Interviewer: A leucine on a loop, directly beside a phenylalanine, marks this site on a ProQ/FINO family protein from Escherichia coli.

The target sequence is: MTPTEKEQNKKETRALLEGFWPAAFNFDNPQPLKIGITEELVADAKKRGLLFPYEVIKAAVALYTSRKKYYRALSNGRERIDLEGKPTGKPKENERIWAKILLRKKIKQEKREARERAIIQEQDD

The starting minibinder is: NNLSPNELIEALWRKLSEILKEKIKSSPNGEEVAKLHMRYVKKTVAEVKGKGGDKKKAKKIAERLEKKYAKELLEKLKQ

Backbone model:
């Protein structure tokens, strides 16, 4: 997936999740999600008469939960919320530690990619 | 008539989903069409959200895109 396609996919995924489940999803200020929320979203979509396949909802949630802002919220121990935005418990200590590790890895990866892009642009100038 | 843009999108796509679900089951390309339907839902919601400051424009776009995408999906089911 090209960078432009990745950015468009993120925009569309944000619109889907915030549009149909605004109480659970906020891409700018995410809160940790209830464990098992994907299955609840699938059941909710079916109850509402929407043809939203499991794999599409699963991929959308994965995109949301793999972002730096999500790792940060999880590492800070923000309360997990269900699809109605209601608290369902705090992340466990090991989950917060794991989120910190993933956050650091993602920051380092993004810095490396930004440096590589800058080098390529200087060569093309 | 007094629906918000998001309520309108859900109502339109629920009606489309109802029309599509039986046709998808009976069509040899139904799985491909179901995936395309989701792509169109995501595109519609994204485009309407971009017009969120103008509710009348957002509603017009939602109706136009749903009509266009419904036609394309039904044509694809015939292939």
């Amino acid at each position: 997936m090209t960078p432009t396609e990745k950015e468009q996919n993120k925009k569309e995924t944000r619109a889907l999740l915030e549009g149909f489940w605004p109480a659970a999803f906020n891409f700018d200020n995410p809160q940790p999600l209830k464990i098992g929320i994907t299955e609840e979203l699938v059941a909710d979509a079916k109850k509402r008469g929407l043809l939203f396949p499991y794999e599409v909802i699963k991929a959308a949630v994965a995109l949301y939960t793999s972002r730096k802002k999500y790792y940060r919220a999880l590492s800070n121990g923000r309360e997990r919320i269900d699809l109605e935005g209601k608290p369902t418990g705090k992340p466990k200590e090991n989950e917060r530690i794991w989120a910190k590790i993933l956050l650091r890895k993602k920051i380092k990866q993004e810095k490396r990619e930004a440096r590589e892009r800058a080098i390529i642009q200087e060569q093309d100038d | 008539n007094n629906l918000s843009p998001n309520e309108l999108i859900e109502a339109l796509w629920r009606k489309l989903s109802e029309i599509l679900k039986e046709k998808i089951k009976s069509s040899p390309n139904g799985e491909e069409v179901a995936k395309l339907h989701m792509r169109y839902v995501k595109k519609t919601v994204a485009e309407v959200k971009g017009k969120g400051g103008d509710k009348k424009k957002a509603k017009k776009i939602a109706e136009r895109l749903e009509k266009k995408y419904a036609k394309e999906l039904l044509e694809k089911l015939k292939q």

How do the two meet?

Designer: All structures and binding changes here are computed predictions, not laboratory measurements. That leucine is the target's Leu51, and the binder touches it with Ser17 and Lys21 from helix 1 and His37 from helix 2. Helix 1 also reaches the target's Phe20, Arg48 and Gly49. Helix 2 lies along a nonpolar target surface that includes Ala15, Leu16, Phe52 and Val56, flanked by the acidic Glu12 and Glu18.

Interviewer: What does the swap M38L do in the binder's helix 2?

Designer: The predicted effect is strongly negative. Met38 nestles against the target's Leu16, Phe52, Pro53 and Val56, whereas the leucine design has no reliable placement. Both side chains are hydrophobic, so shape is the likely issue: methionine is long and flexible, leucine shorter and branched. The start remains the working design, on which swaps are made.

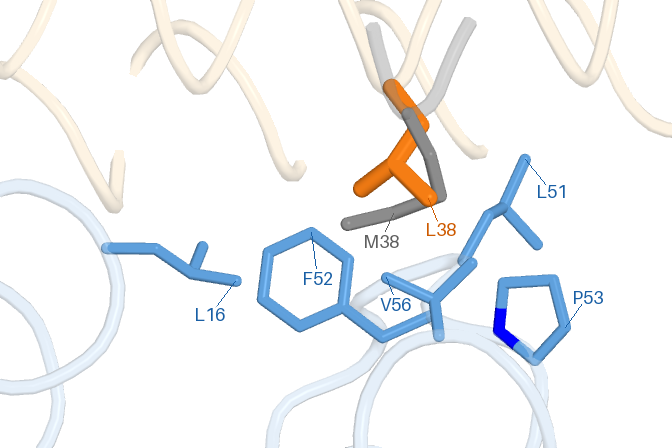
M38L, with the old side chain in gray, the new one in orange, and target residues Leu16, Leu51, Phe52, Pro53 and Val56 in blue. Throughout, dashed lines are the polar contacts of just the one model drawn; the description keeps to bonds found in a majority of the models.

Interviewer: And E10D, in helix 1?

Designer: That design ranks far worse. Glu10 forms a salt bridge with the target's Arg48 and rests against its Phe20. With aspartate, the arrangement of the complex becomes uncertain. The charge is unchanged but the side chain is one carbon shorter, which suggests that reach matters.

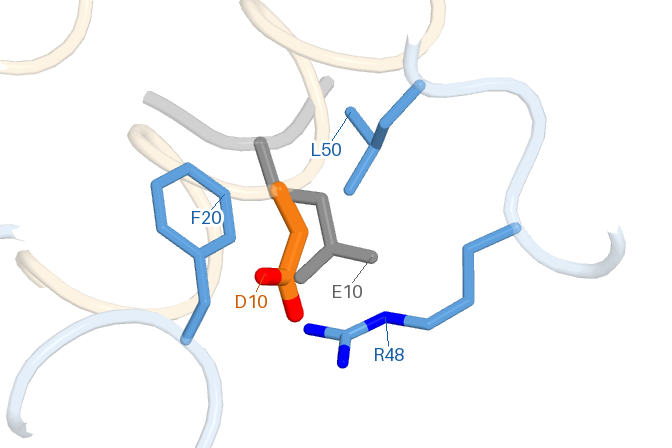
E10D laid onto the earlier design's pose, with target residues Phe20, Arg48 and Leu50.

Interviewer: How does V45W fare in helix 2?

Designer: It ranks about the same. Val45 touches the target's Ala15 and Phe20, and tryptophan extends that to Leu16 and Gly19. There seems to be room for a large ring, but covering more surface brings no predicted advantage, so valine stays.

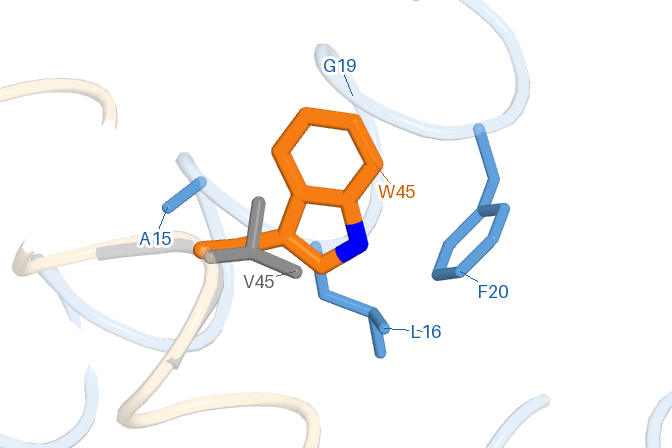
V45W beside target residues Ala15, Leu16, Gly19 and Phe20.

Interviewer: What about R14K, in helix 1?

Designer: This design is predicted to bind much more weakly. The binder's Arg14 hydrogen-bonds to the backbone of the target's Arg48 and lies against Gly49. Lysine keeps the positive charge, yet no dependable complex emerges. In this version of the binder, arginine's broad hydrogen-bonding tip may be hard to replace.

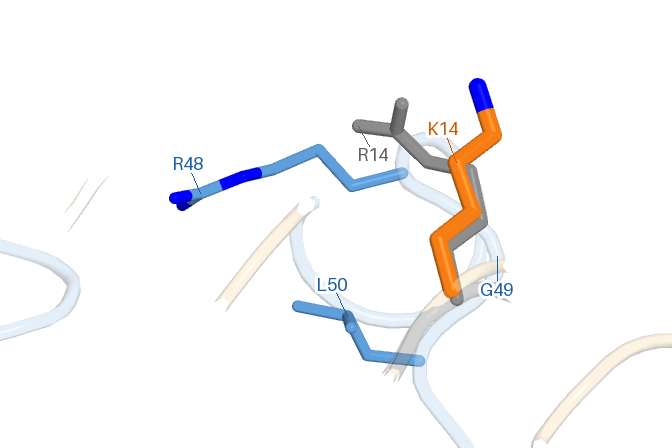
R14K near target residues Arg48, Gly49 and Leu50.

Interviewer: What happens with E10Y?

Designer: It is predicted to impair binding severely. Tyrosine has no negative charge to pair with the target's Arg48, and the binder finds no convincing position. A ring might seem suited to the target's Phe20, but it apparently cannot substitute for the glutamate.

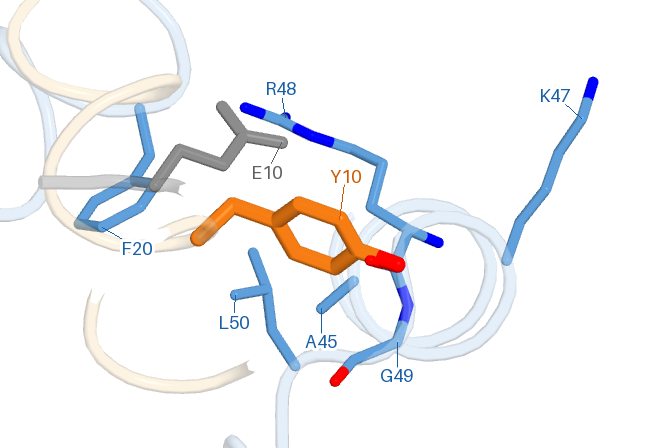
E10Y laid onto the earlier design's pose, with target residues including Phe20, Arg48 and Leu50.

Interviewer: And S26N, farther along helix 1?

Designer: It ranks far better and becomes the working design. Neither serine nor asparagine at this position keeps in contact with the target. Elsewhere, the binder's Glu10 gains packing against the target's Leu50, but the contacts do not really explain so large an effect.

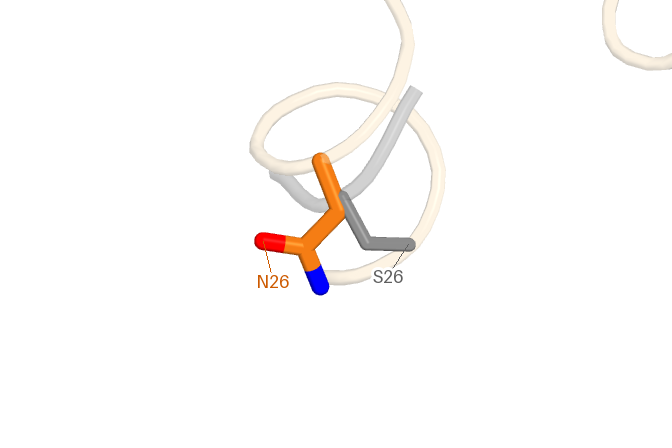
S26N, with no target residue close enough to be drawn.

Interviewer: With Asn26 in place, what does R14L do?

Designer: Its predicted effect is large and negative. In the working design, the binder's Arg14 simply leans on the target's Gly49, and with leucine the binding mode is unresolved. A wholly nonpolar side chain may suit this stretch of loop backbone poorly, at least in the present binder.

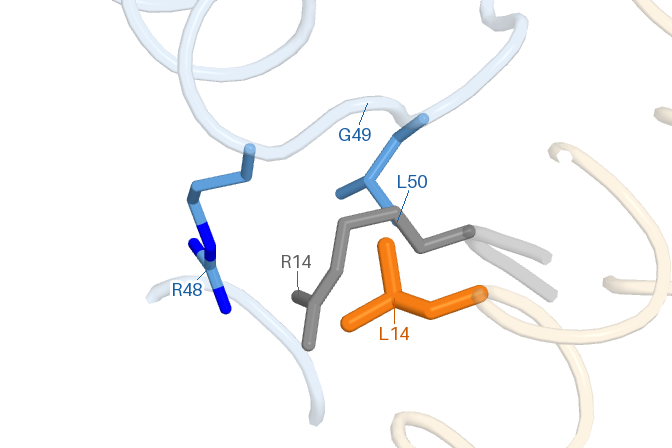
R14L alongside target residues Arg48, Gly49 and Leu50.

Interviewer: How about I9Y, also in helix 1?

Designer: The design ranks far worse. Ile9 only grazes the target's Phe20, and the tyrosine version cannot be placed with any certainty. So faint a contact explains little, though the larger ring might crowd the interface or disturb the binder's own packing.

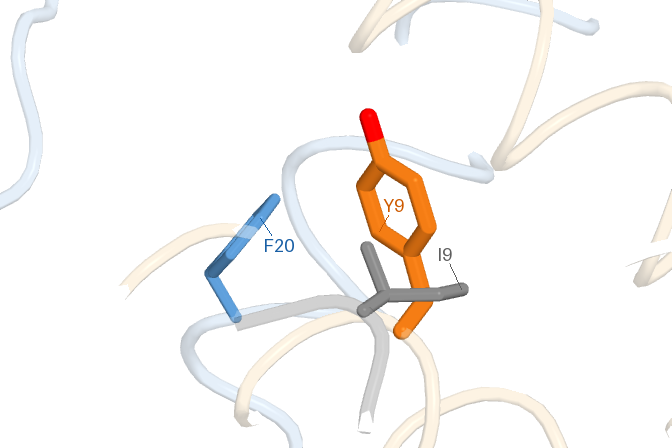
I9Y near the target's Phe20.

Interviewer: What comes of K42G, in helix 2?

Designer: It is predicted to bind more tightly, so the working design is now S26N/K42G. Lys42 lies against the target's Glu12 and Leu16, while glycine scarcely reaches those residues or Ala15. Other contacts shift: the binder's Ala34 meets the target's Leu51, Lys35 meets its Val56, and His37 hydrogen-bonds to the Leu51 backbone. Meanwhile, the binder's Val45 leaves the target's Phe20, and Lys49 leaves its Ala15. Glycine usually costs helix stability, but removing bulk here may let the helix settle closer to the loop.

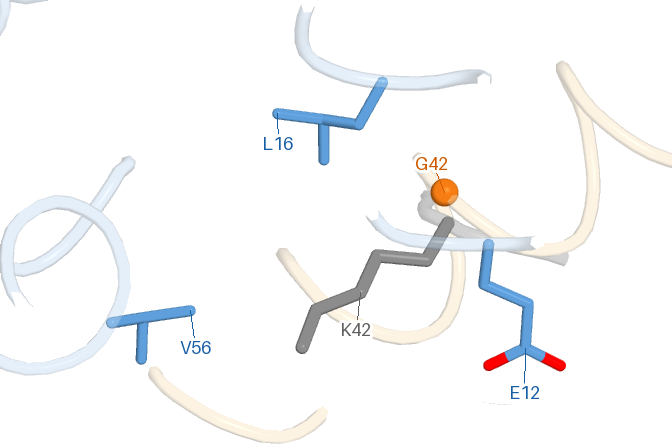
K42G with target residues Glu12, Leu16 and Val56.

Interviewer: And next door, K43Y?

Designer: Binding is predicted to be far weaker. Lys43 both packs against the target's Glu12 and forms a salt bridge with it. The tyrosine design yields no trustworthy arrangement, plausibly because a neutral ring cannot supply that charge pairing.

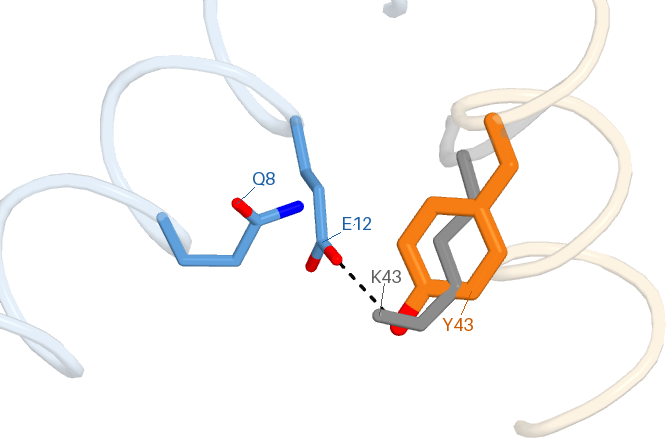
K43Y beside target residues Gln8 and Glu12.

Interviewer: What does K49G do, farther along that helix?

Designer: The ranking is essentially unchanged. The binder's Lys49 forms a salt bridge with the target's Glu18, but it also sits near the target's own Arg14, a like charge. Glycine makes no lasting contact. Losing an attraction and a repulsion together may cancel out, and the working design keeps lysine.

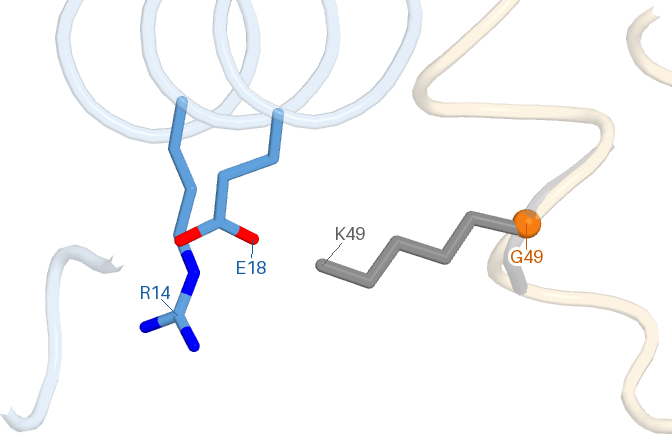
K49G near the target's Arg14 and Glu18.

Interviewer: How does H37Y fare in helix 2?

Designer: It is predicted to improve binding, and the working design becomes S26N/H37Y/K42G. Tyrosine keeps histidine's packing against the target's Leu51 and Phe52, though it gives up the hydrogen bond to the Leu51 backbone. The binder's Ser17 moves its own hydrogen bond from the backbone of the target's Leu51 to that of Gly49 and loses touch with Leu50. The binder's Arg14 gains packing against the target's Arg48, while Ala34 parts from its Leu51. The larger ring probably fits the loop better, although these neighboring shifts could contribute.

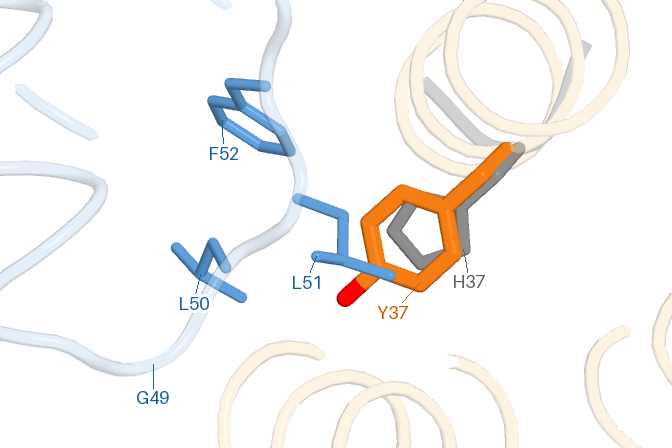
H37Y with target residues Gly49, Leu50, Leu51 and Phe52.

Interviewer: What about G42F?

Designer: That design ranks worse. Where glycine hardly meets the target, phenylalanine presses against its Glu12, Leu16 and Val56, and the binder's Val41 also gains contact with Leu16. However, the binder's Leu20 loses its packing against the target's Leu51, as does Lys43 against Glu12. Both lysine and phenylalanine rank below glycine here, suggesting that bulk interferes with the fit elsewhere.

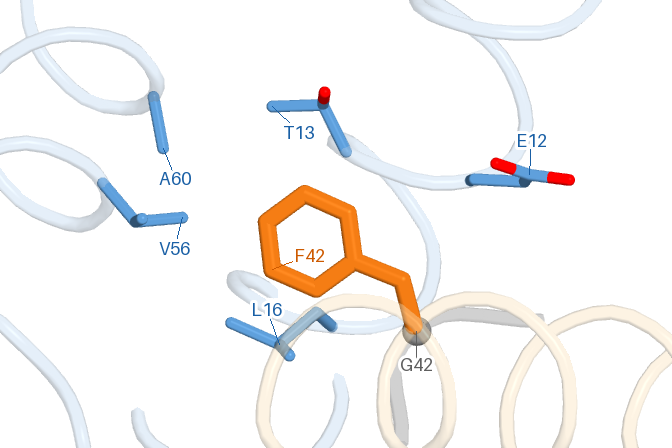
G42F among target residues Glu12, Thr13, Leu16, Val56 and Ala60.

Interviewer: And K35F, in the same helix?

Designer: The predicted effect is neutral. Lys35 touches the target's Val56, and phenylalanine keeps that contact while adding Pro53. The position appears to accept either a flexible charged chain or a ring, and the swap is not carried forward.

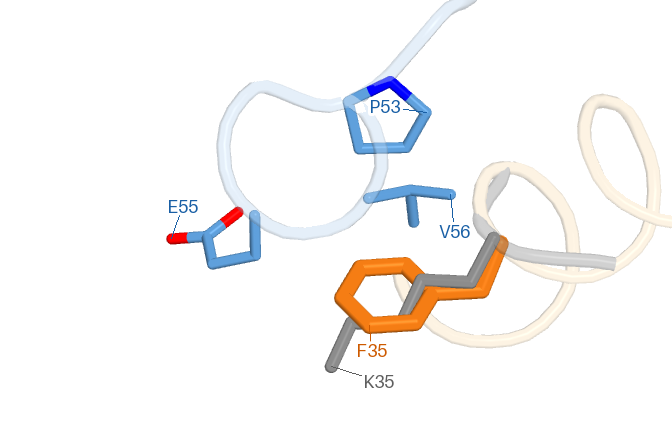
K35F beside target residues Pro53, Glu55 and Val56.

Interviewer: Back in helix 1, what does R14T do?

Designer: It ranks about level with the working design. The binder's Arg14 lies against the target's Arg48 and Gly49 and hydrogen-bonds to the Arg48 backbone. Threonine instead touches Gly49 and Leu50, without that bond. Arginine stays, but this binder apparently can manage without it.

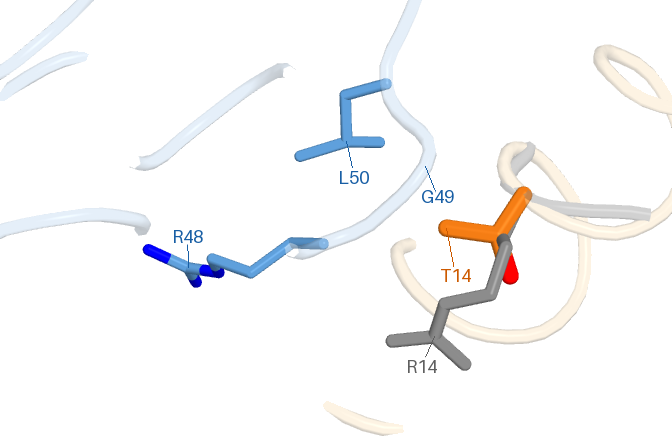
R14T near target residues Arg48, Gly49 and Leu50.

Interviewer: How does R14K fare on this working design?

Designer: Predicted binding hardly changes, so arginine is again retained. Lysine keeps the contact with the target's Gly49 and loses those with Arg48. The same swap ranks far worse on the starting binder, so S26N/H37Y/K42G may together make the interface less dependent on this position. A swap's effect can depend on the sequence around it.

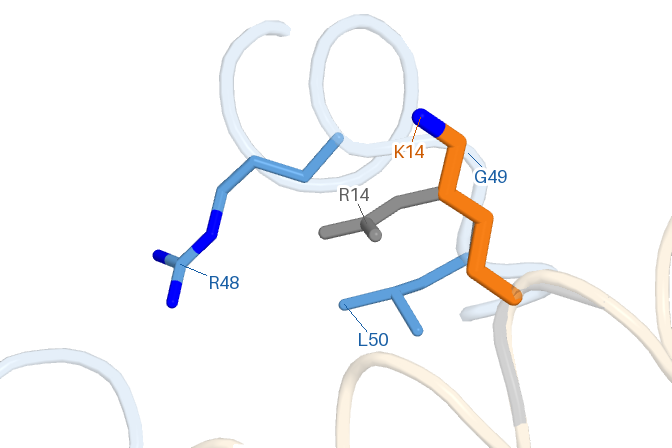
R14K with target residues Arg48, Gly49 and Leu50.

Interviewer: What happens with E10F?

Designer: It is predicted to bind more weakly. Glu10 lies against the target's Phe20 and Leu50 and pairs with its Arg48. Phenylalanine keeps Phe20 and adds Gly19, but loses Leu50 and the salt bridge. Taken with the aspartate and tyrosine designs, this suggests that the position needs both negative charge and sufficient length.

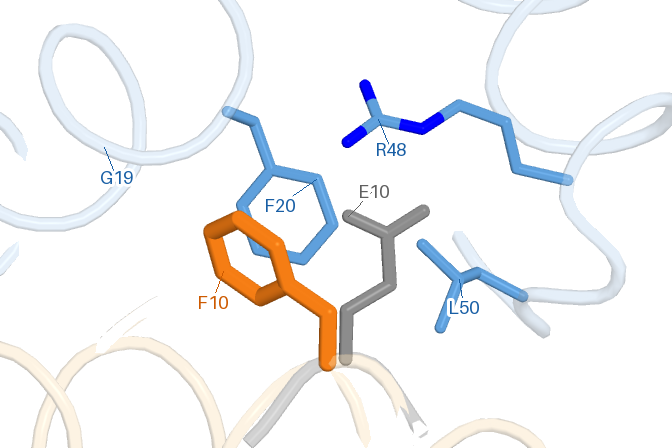
E10F among target residues Gly19, Phe20, Arg48 and Leu50.

Interviewer: And Y37K, in helix 2?

Designer: The predicted effect is sharply negative. Lysine trades tyrosine's packing against the target's Leu51 and Phe52 for a hydrogen bond to the Leu50 backbone. The binder's Ser17 shifts its hydrogen bond from the target's Gly49 to the backbone of Leu50, which it now also touches. The binder's Val41 gains the target's Leu16, but Leu20 loses its Leu51. The new contacts seem a poor exchange for covering the loop's nonpolar side chains, which both histidine and tyrosine do.

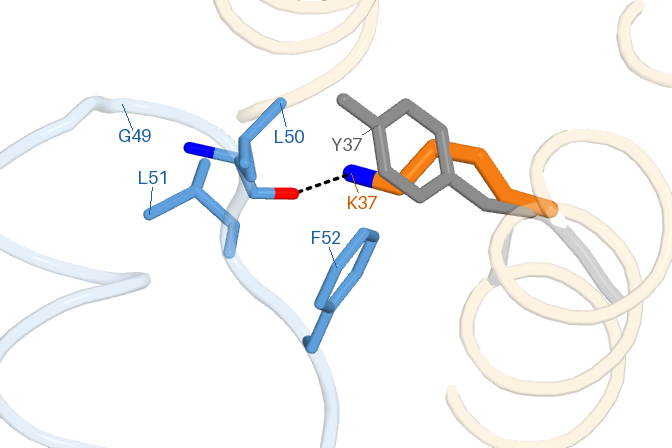
Y37K beside target residues Gly49, Leu50, Leu51 and Phe52.

Interviewer: Which design ranks best overall?

Designer: S26N/H37Y/K42G, which ranks far better than the start and has a confidently predicted interface.

Its sequence is: NNLSPNELIEALWRKLSEILKEKIKNSPNGEEVAKLYMRYVGKTVAEVKGKGGDKKKAKKIAERLEKKYAKELLEKLKQ

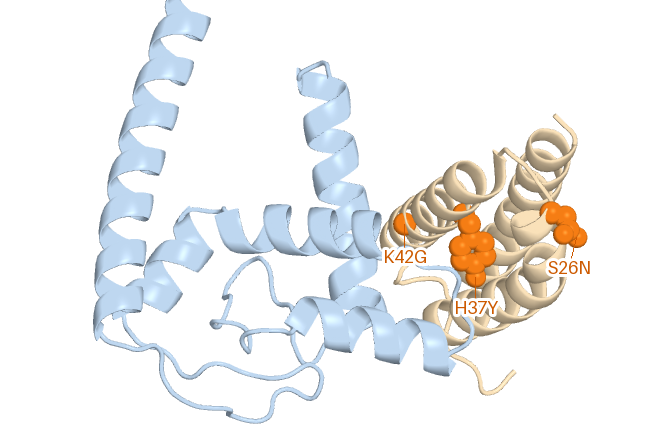
The whole final complex, with the target in pale blue, the binder in pale orange, and the changes S26N/H37Y/K42G as orange spheres.

Interviewer: So what does this target want from a binder?

Designer: The predictions favor a nonpolar center with charge pairs at its edges. In the center, the binder's Tyr37 covers the target's Leu51 and Phe52, and its flexible Met38 fits among the target's Leu16, Phe52, Pro53, Val56 and Ile57. The binder's Ser17, Leu20 and Val41 also contact the loop, though no swap tests them. At the edges, the predictions favor a full-length glutamate at binder position 10 for the target's Arg48, and lysine at 43 for its Glu12.

They also favor glycine at binder position 42 and, for reasons the contacts leave open, asparagine at 26. Arginine is the safest choice at 14, although the best design tolerates threonine or lysine. The swaps to avoid are leucine at 38, lysine at 37, aspartate or an aromatic ring at 10, tyrosine at 9 or 43, bulk at 42, and probably leucine at 14. Positions 35, 45 and 49 accept the swaps tried without predicted gain, so touching more of this target is not enough to make a design rank better.